Designing a nanobody against a MarR family regulator

An aspartate stands out from one helix of the target, a MarR family transcriptional regulator from Acetobacteraceae, offering a negative charge a turn or two away from a patch of valine and leucines. Our binder is a nanobody modelled against this helix. All structures and changes in binding described here are computed, and none is measured.

Target sequence: MRDGRRDLSARQLGVLTTLALQPELNTIRSLAVHLRVSKPAITRAVDRLEAEGLAKRRPDPKDRRSVCVGISPAGSSYLDDIEVGLLKSTMAEA

Starting nanobody: QVQLQESGGGLVQAGGSLRLSCAASGRTLSDDVVGWFRKAPGKEREFVAAIRWSGDNIYYADSVKGRFAFSRDNAKNTVYLQMNSLKPEDTAVYYCVARESFLTTEPGRRPYVYWGQGTQVTVSS

The two are predicted to dock like this:
């Protein structure tokens, strides 16, 4: 792992991937519905992603009692590293 | 039928520049990881540069950093490799490659990889 980043759990990666591909699914509730897990489980995953700098919460402009979750530049880079690594492995499969 | 077509290769003196292009047909690259590899005689294929199409970070091999610049043009479904300060060691066949993103590939389905035919770059001393 470059730069000391820790591996993500399957749930944490699922949340990060969802934020990258479907950024409109940006609340704890919408992520929980999409990934078919409890809201507390999503909260813990988002807490971990935020602690690693891969995602960030901000207040929902339509409802200040709730928050929106977005992927950070570091989160996008995390996914990019995986994708480029998979492309590099293509040389072994040729 | 998906095709990647490279162009822009040729013969150039050391210190010179070339710009490679790779135009894709049969498929929009917007969900792909796209990159360049090269194969020199007596050497294994070497990664040169890549980007996830929707991402902002371009990845370069250490041997080309600062000399090569990768770019893309969404409207033309085309990627480019600007090669500056060329060295004889850069002599190779350059291949455009596109791999389906693991992010958009359904579980259990293996992402396809598409290769171009290659374009020769020869750098004389």
């Amino acid at each position: 792992m470059r730069d000391g980043r820790r591996d993500l759990s399957a749930r944490q990666l699922g949340v990060l991937t969802t934020l990258a591909l479907q950024p409109e699914l940006n609340t704890i509730r919408s992520l929980a519905v999409h990934l078919r897990v409890s809201k507390p489980a999503i909260t813990r995953a988002v807490d971990r992603l935020e602690a690693e700098g891969l995602a960030k919460r901000r207040p929902d402009p339509k409802d200040r009692r709730s928050v929106c979750v977005g992927i950070s530049p570091a989160g996008s880079s995390y996914l990019d590293d995986i994708e480029v690594g998979l492309l590099k492995s293509t040389m072994a499969e040729a | 039928q998906v095709q990647l077509q490279e162009s822009g290769g040729g013969l150039v003196q050391a210190g010179g520049s070339l710009r490679l292009s790779c135009a894709a047909s049969g498929r929009t690259l917007s969900d792909d990881v796209v990159g360049w590899f090269r194969k020199a005689p007596g050497k294994e294929r070497e990664f040169v540069a890549a980007i996830r199409w929707s991402g902002d970070n371009i990845y370069y091999a250490d041997s080309v950093k600062g000399r090569f610049a990768f770019s893309r043009d969404n409207a033309k479904n085309t990627v480019y490799l600007q090669m500056n300060s060329l060295k004889p060691e850069d002599t190779a066949v350059y291949y455009c490659v596109a791999r389906e993103s693991f992010l958009t590939t359904e579980p259990g389905r293996r992402p396809y990889v598409y290769w171009g035919q290659g374009t020769q770059v020869t750098v004389s001393s």

Numbering is sequential along each chain, without an antibody scheme. That aspartate is target D80, initially salt-bridged to binder R52. Mutations are always in the binder, and each candidate is built on and compared with the template, the best design so far.

Q: In CDR1, V33 rests against target E83 and L87, while G55 in CDR2 has no lasting contact. We need a binder at least as good as the template. Does V33T with G55S clear that bar?

A: Yes, it is predicted to surpass it and becomes the template. T33 adds target V84, and S55 hydrogen-bonds to D80, as does binder Y59. A hydroxyl plausibly suits that carboxylate, though neither mutation is tested alone.

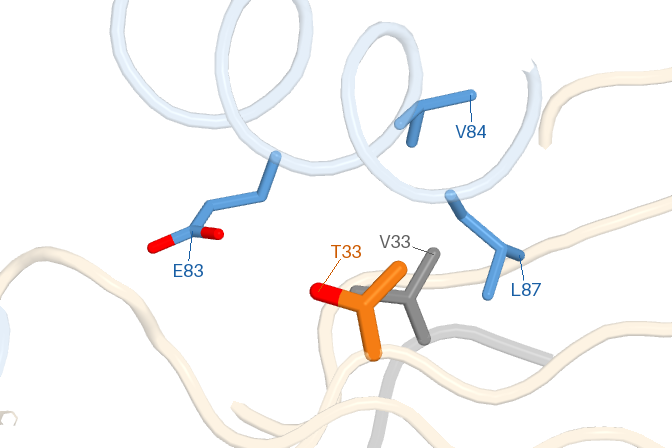
V33T beside target E83, V84 and L87, with the old side chain gray, the new one orange and target residues blue. In every panel, a dashed line is a polar contact in that particular model; the text counts only contacts that most of the models share.

Q: In CDR3, R99 lies against target L86 and L87, and S101 hydrogen-bonds to E83. Are R99V and S101R likely to make the binder stickier?

A: No, likely far less sticky. The complex cannot be modelled reliably, so the cause is unclear.

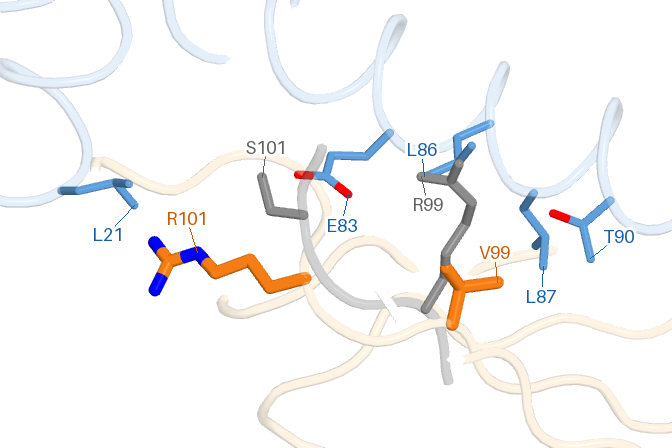
R99V and S101R near target L21, E83, L86 and L87.

Q: S55 bonds to target D80 and S101 to E83, while CDR3's V97 touches L87 and R99 touches L86 and L87. Do S55H, V97I, R99K and S101T make a better binder?

A: No, the prediction is far worse, with no dependable placement. Even mostly conservative substitutions may add up to a poor fit.

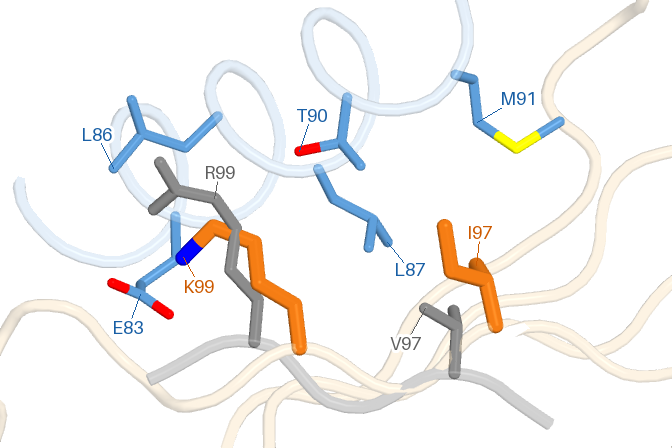
R99K and V97I near target L86, L87 and M91.

Q: S101 hydrogen-bonds to target E83, and Y112 in CDR3 has no steady partner. Does S101R with Y112S at least match the template?

A: No, it is predicted to fall short. R101 reaches target L21 but loses the E83 bond, and binder N57 lets go of S77. The new charge may be going unpaired.

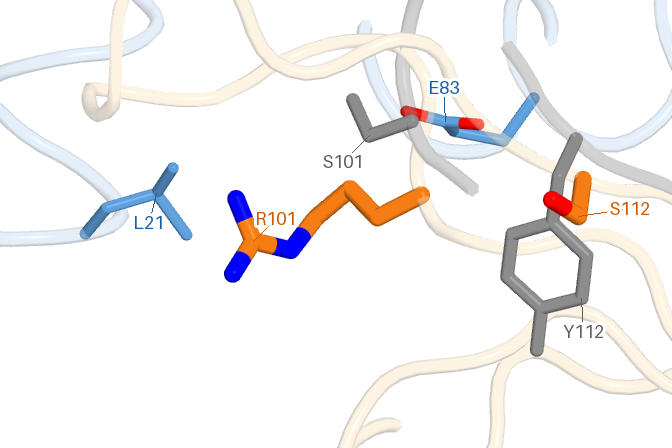
S101R and Y112S with target L21 and E83.

Q: N57 in CDR2 hydrogen-bonds to target S77 and D80, and R99 leans on L86 and L87. Are N57R and R99V likely to tighten binding?

A: No, binding is likely much weaker. The binder's position is too uncertain to supply a reason.

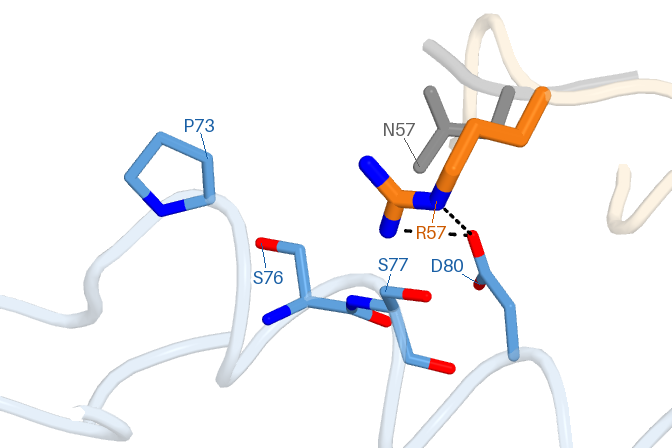
N57R near target S76, S77 and D80.

Q: R52 in CDR2 salt-bridges to target D80, bonds to S76 and touches L79 and E83. T104 in CDR3 touches L21. Do R52N and T104D improve the binder?

A: No, it is predicted to be far worse, without a credible bound structure. Removing a positive charge and adding a negative one probably suits this acidic site badly.

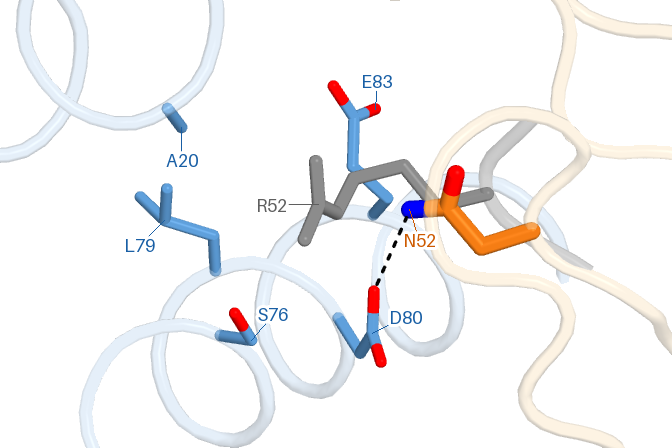
R52N near target S76, L79, D80 and E83.

Q: N57 bonds to target S77 and D80, and S101 to E83. Does N57R with S101R reach the template's standard?

A: Yes, it is predicted to exceed it, and both mutations are kept. R57 lies against D80, while R101 touches L21 and now salt-bridges to E83. Binder Y59 gains a hydrogen bond to D81. Charge pairing is a likely reason, although each arginine has already appeared in poorer combinations.

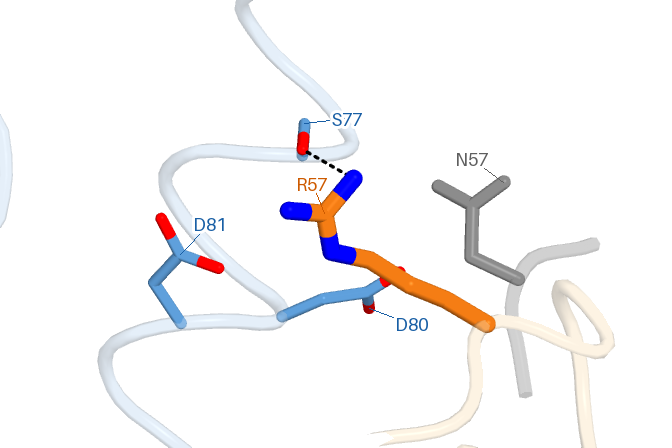
N57R beside target S77, D80 and D81.

Q: R99 touches target L86 and L87, and R110 in CDR3 now has no steady contact. Are R99V and R110Y likely to make the binder stickier?

A: No, likely far less sticky. V99 keeps only L87, Y110 finds no partner, and framework W115 shifts from target T90 to M91. These modest changes do not explain so large a drop.

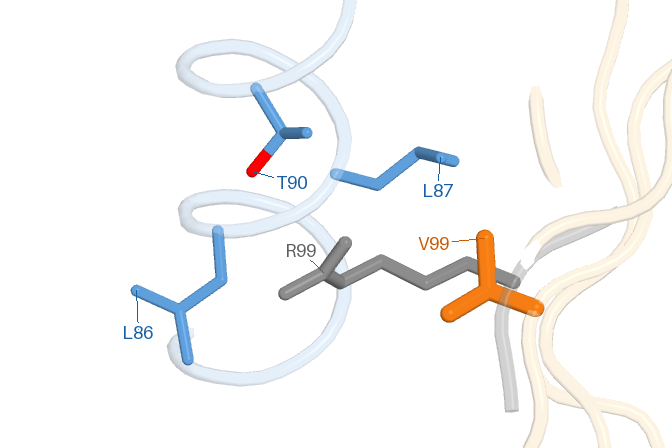
R99V beside target L86, L87 and T90.

Q: R52 and S55 bond to target D80, and V97 touches L87. T105 in CDR3 touches T17, T18 and L21 and bonds to Q22. Do R52K, S55D, V97I and T105A make a better binder?

A: No, a far worse one in the prediction, with no trustworthy arrangement. D55 could repel D80, and lysine may not reproduce arginine's broad bonding surface.

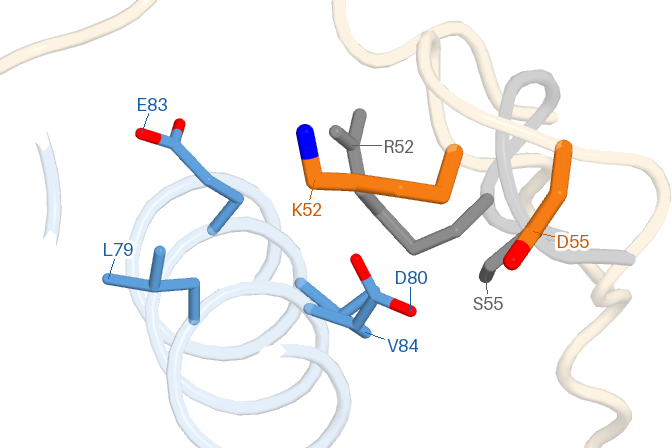
R52K and S55D near target D80, E83 and V84.

Q: V97 touches target L87, and F102 in CDR3 touches L86 while bonding to E83 through backbone. Does V97W with F102S hold the template's level?

A: No, it is predicted to fall far short and cannot be placed reliably. Tryptophan may crowd L87, while serine gives up a hydrophobic ring.

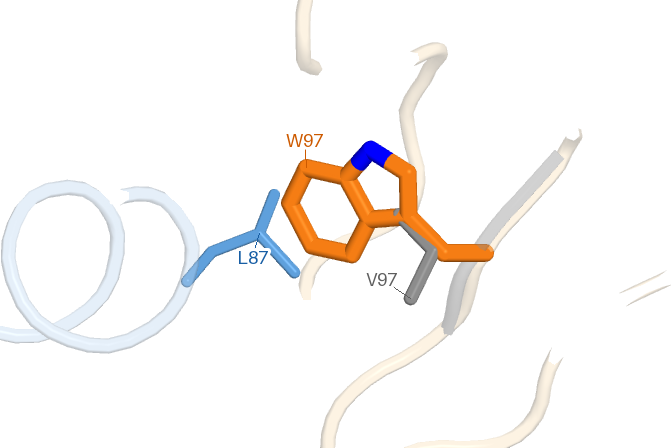
V97W near target L87, overlaid on the template's pose.

Q: D56 in CDR2 and Y112 lack steady contacts. R99 touches target L86 and L87, and T105 touches T17, T18 and L21 and bonds to Q22. Are D56G, R99V, T105S and Y112S likely to strengthen binding?

A: Yes, binding is likely stronger, and all four enter the template. V99 keeps L87, S105 keeps only the Q22 bond, and G56 and S112 have no steady partners. Binder F102 gains E83 and L87 and framework F47 gains V84, while T33 and V97 leave L87. Dropping D56's negative charge may help, but no mutation is isolated. R99V and Y112S, present in earlier setbacks, are evidently tolerated here.

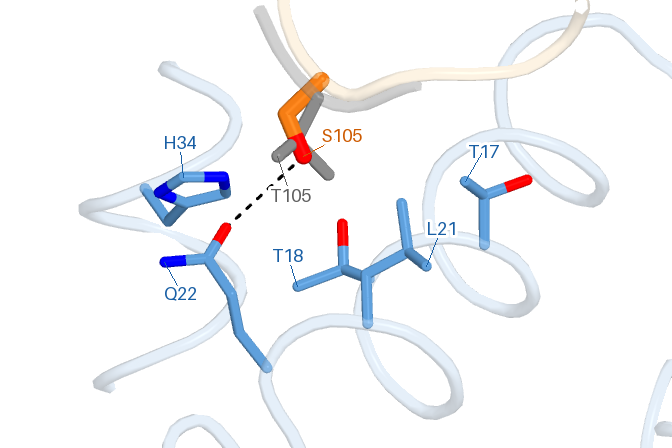
T105S near target T17, T18, L21 and Q22.

Q: D32 in CDR1 has no steady contact, S55 bonds to target D80, and S105 to Q22. L103 in CDR3 nestles against L13, I82 and L86, with a backbone bond to E83. Do D32F, S55G, L103F and S105V improve the binder?

A: No, the prediction is much worse and the pose uncertain. The hydroxyls serving D80 and Q22 are gone, and phenylalanine may not fit leucine's space.

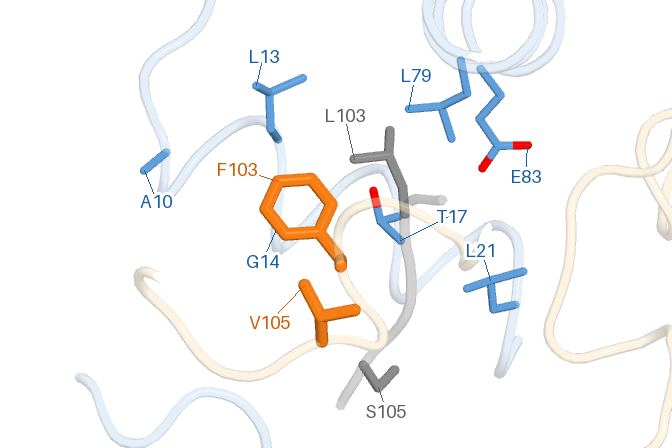
L103F and S105V near target L13, T17, L21 and E83.

Q: S55 bonds to target D80, and L103 sits among L13, I82 and L86. Does S55R with L103T do at least as well as the template?

A: No, it is predicted to do far worse, with no convincing complex. Threonine may be too short and polar for that recess, and another arginine may crowd D80.

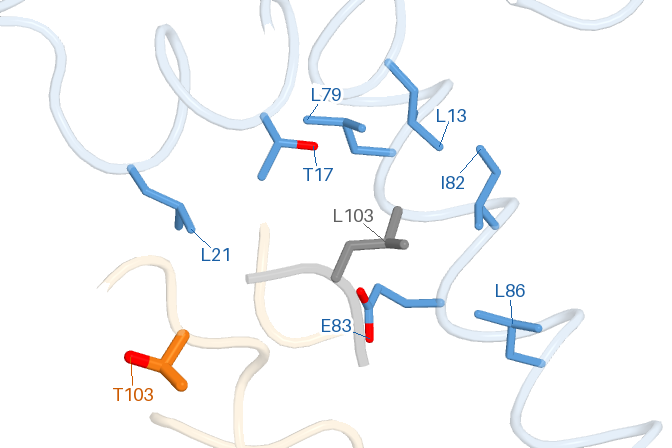
L103T near target L13, I82 and L86, overlaid on the template's pose.

Q: S55 bonds to target D80, and T104 only grazes T17 and L21. Are S55D and T104D likely to make the binder stickier?

A: No, likely far less sticky, and its placement is unresolved. Repulsion between the added carboxylates and the acidic helix is a reasonable guess.

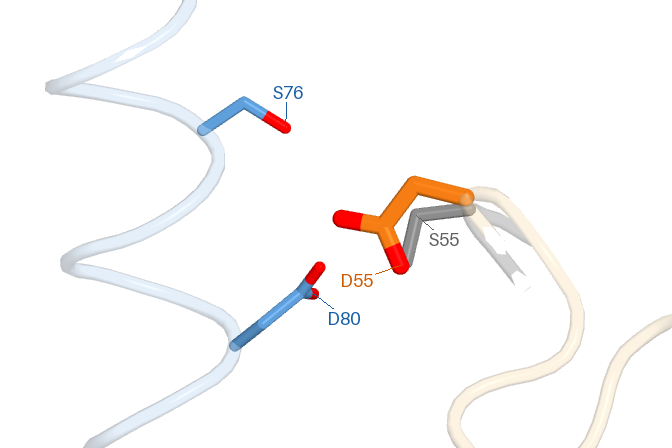
S55D near target S76 and D80, overlaid on the template's pose.

Q: R52 and S55 bond to target D80. Y59 in CDR2 covers D80 and V84 and bonds to D81, and L103 touches L13, I82 and L86. Do R52K, S55G, Y59E and L103F make a better binder?

A: No, a far worse one is predicted, without a dependable structure. Glutamate would face two aspartates, but any of the mutations could contribute.

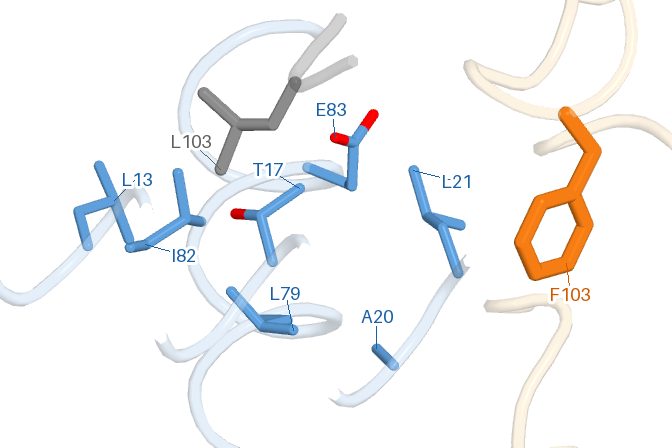
L103F near target L13, L79 and I82, overlaid on the template's pose.

Q: R57 now salt-bridges to target D80. F102 spans E83, L86, L87 and T90, L103 touches L13, I82 and L86, and V113 in CDR3 touches M91. Does the variant with R57L, F102Y, L103Y and V113I clear the template's bar?

A: No, it is predicted to miss by far, and the pose is doubtful. Leucine cannot pair with D80, and tyrosine hydroxyls may sit poorly among hydrophobic neighbours.

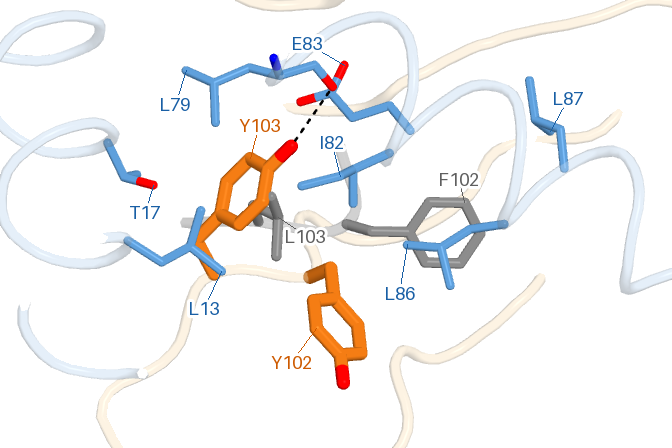
L103Y and F102Y near target L13, I82, L86 and L87.

Q: A50 in CDR2 brushes target V84 and L87, and E100 in CDR3 brushes E83. R57 pairs with D80, and L103 touches L13, I82 and L86. Are A50I, R57F, E100D and L103K likely to tighten binding?

A: No, binding is likely much weaker, with no reliable placement. Losing a salt bridge and putting a charge into a hydrophobic recess could both be costly.

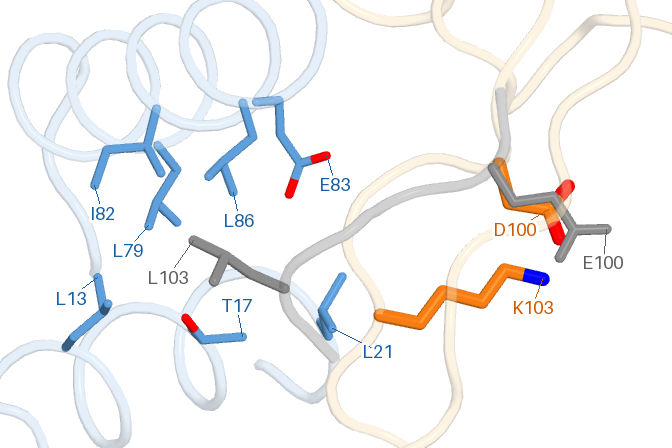
L103K and E100D near target L13, I82, E83 and L86, overlaid on the template's pose.

The best design carries V33T, G55S, D56G, N57R, R99V, S101R, T105S and Y112S. It is predicted to bind far better than the starting nanobody, and its interface is modelled with confidence.

Final nanobody: QVQLQESGGGLVQAGGSLRLSCAASGRTLSDDTVGWFRKAPGKEREFVAAIRWSSGRIYYADSVKGRFAFSRDNAKNTVYLQMNSLKPEDTAVYYCVAVERFLTSEPGRRPSVYWGQGTQVTVSS

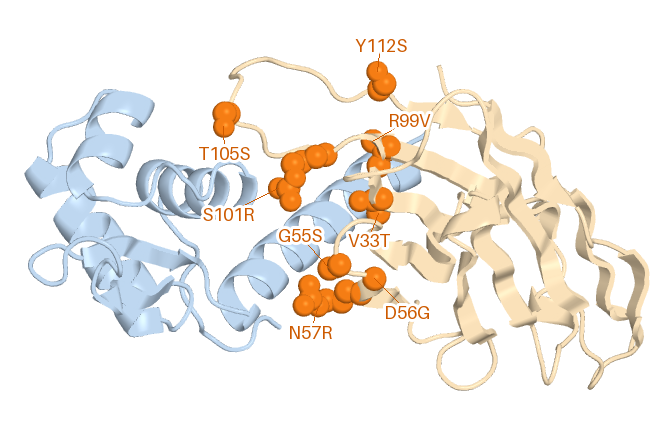
The final complex, with the target pale blue, the binder pale orange and side chains that differ from the start as orange spheres.

The predictions favor positive charges and hydrogen-bond donors over the target's acidic residues: binder R52, S55 and R57 at D80, Y59 at D81, and R101 at E83. Nearby they favor hydrophobic side chains, with L103 against target L13, I82 and L86, and F102 and V99 against L87. Framework F37, F47 and W115 together cover target V84, L87, K88 and M91, while the small, polar S105 bonds to Q22.

They disfavor added acids at binder positions 55, 59 and 104, and replacing R52, S55, R57, F102 or L103. Every such candidate fares far worse in the calculations, but all carry several mutations, so these warnings apply to combinations and do not establish the cost of any one change.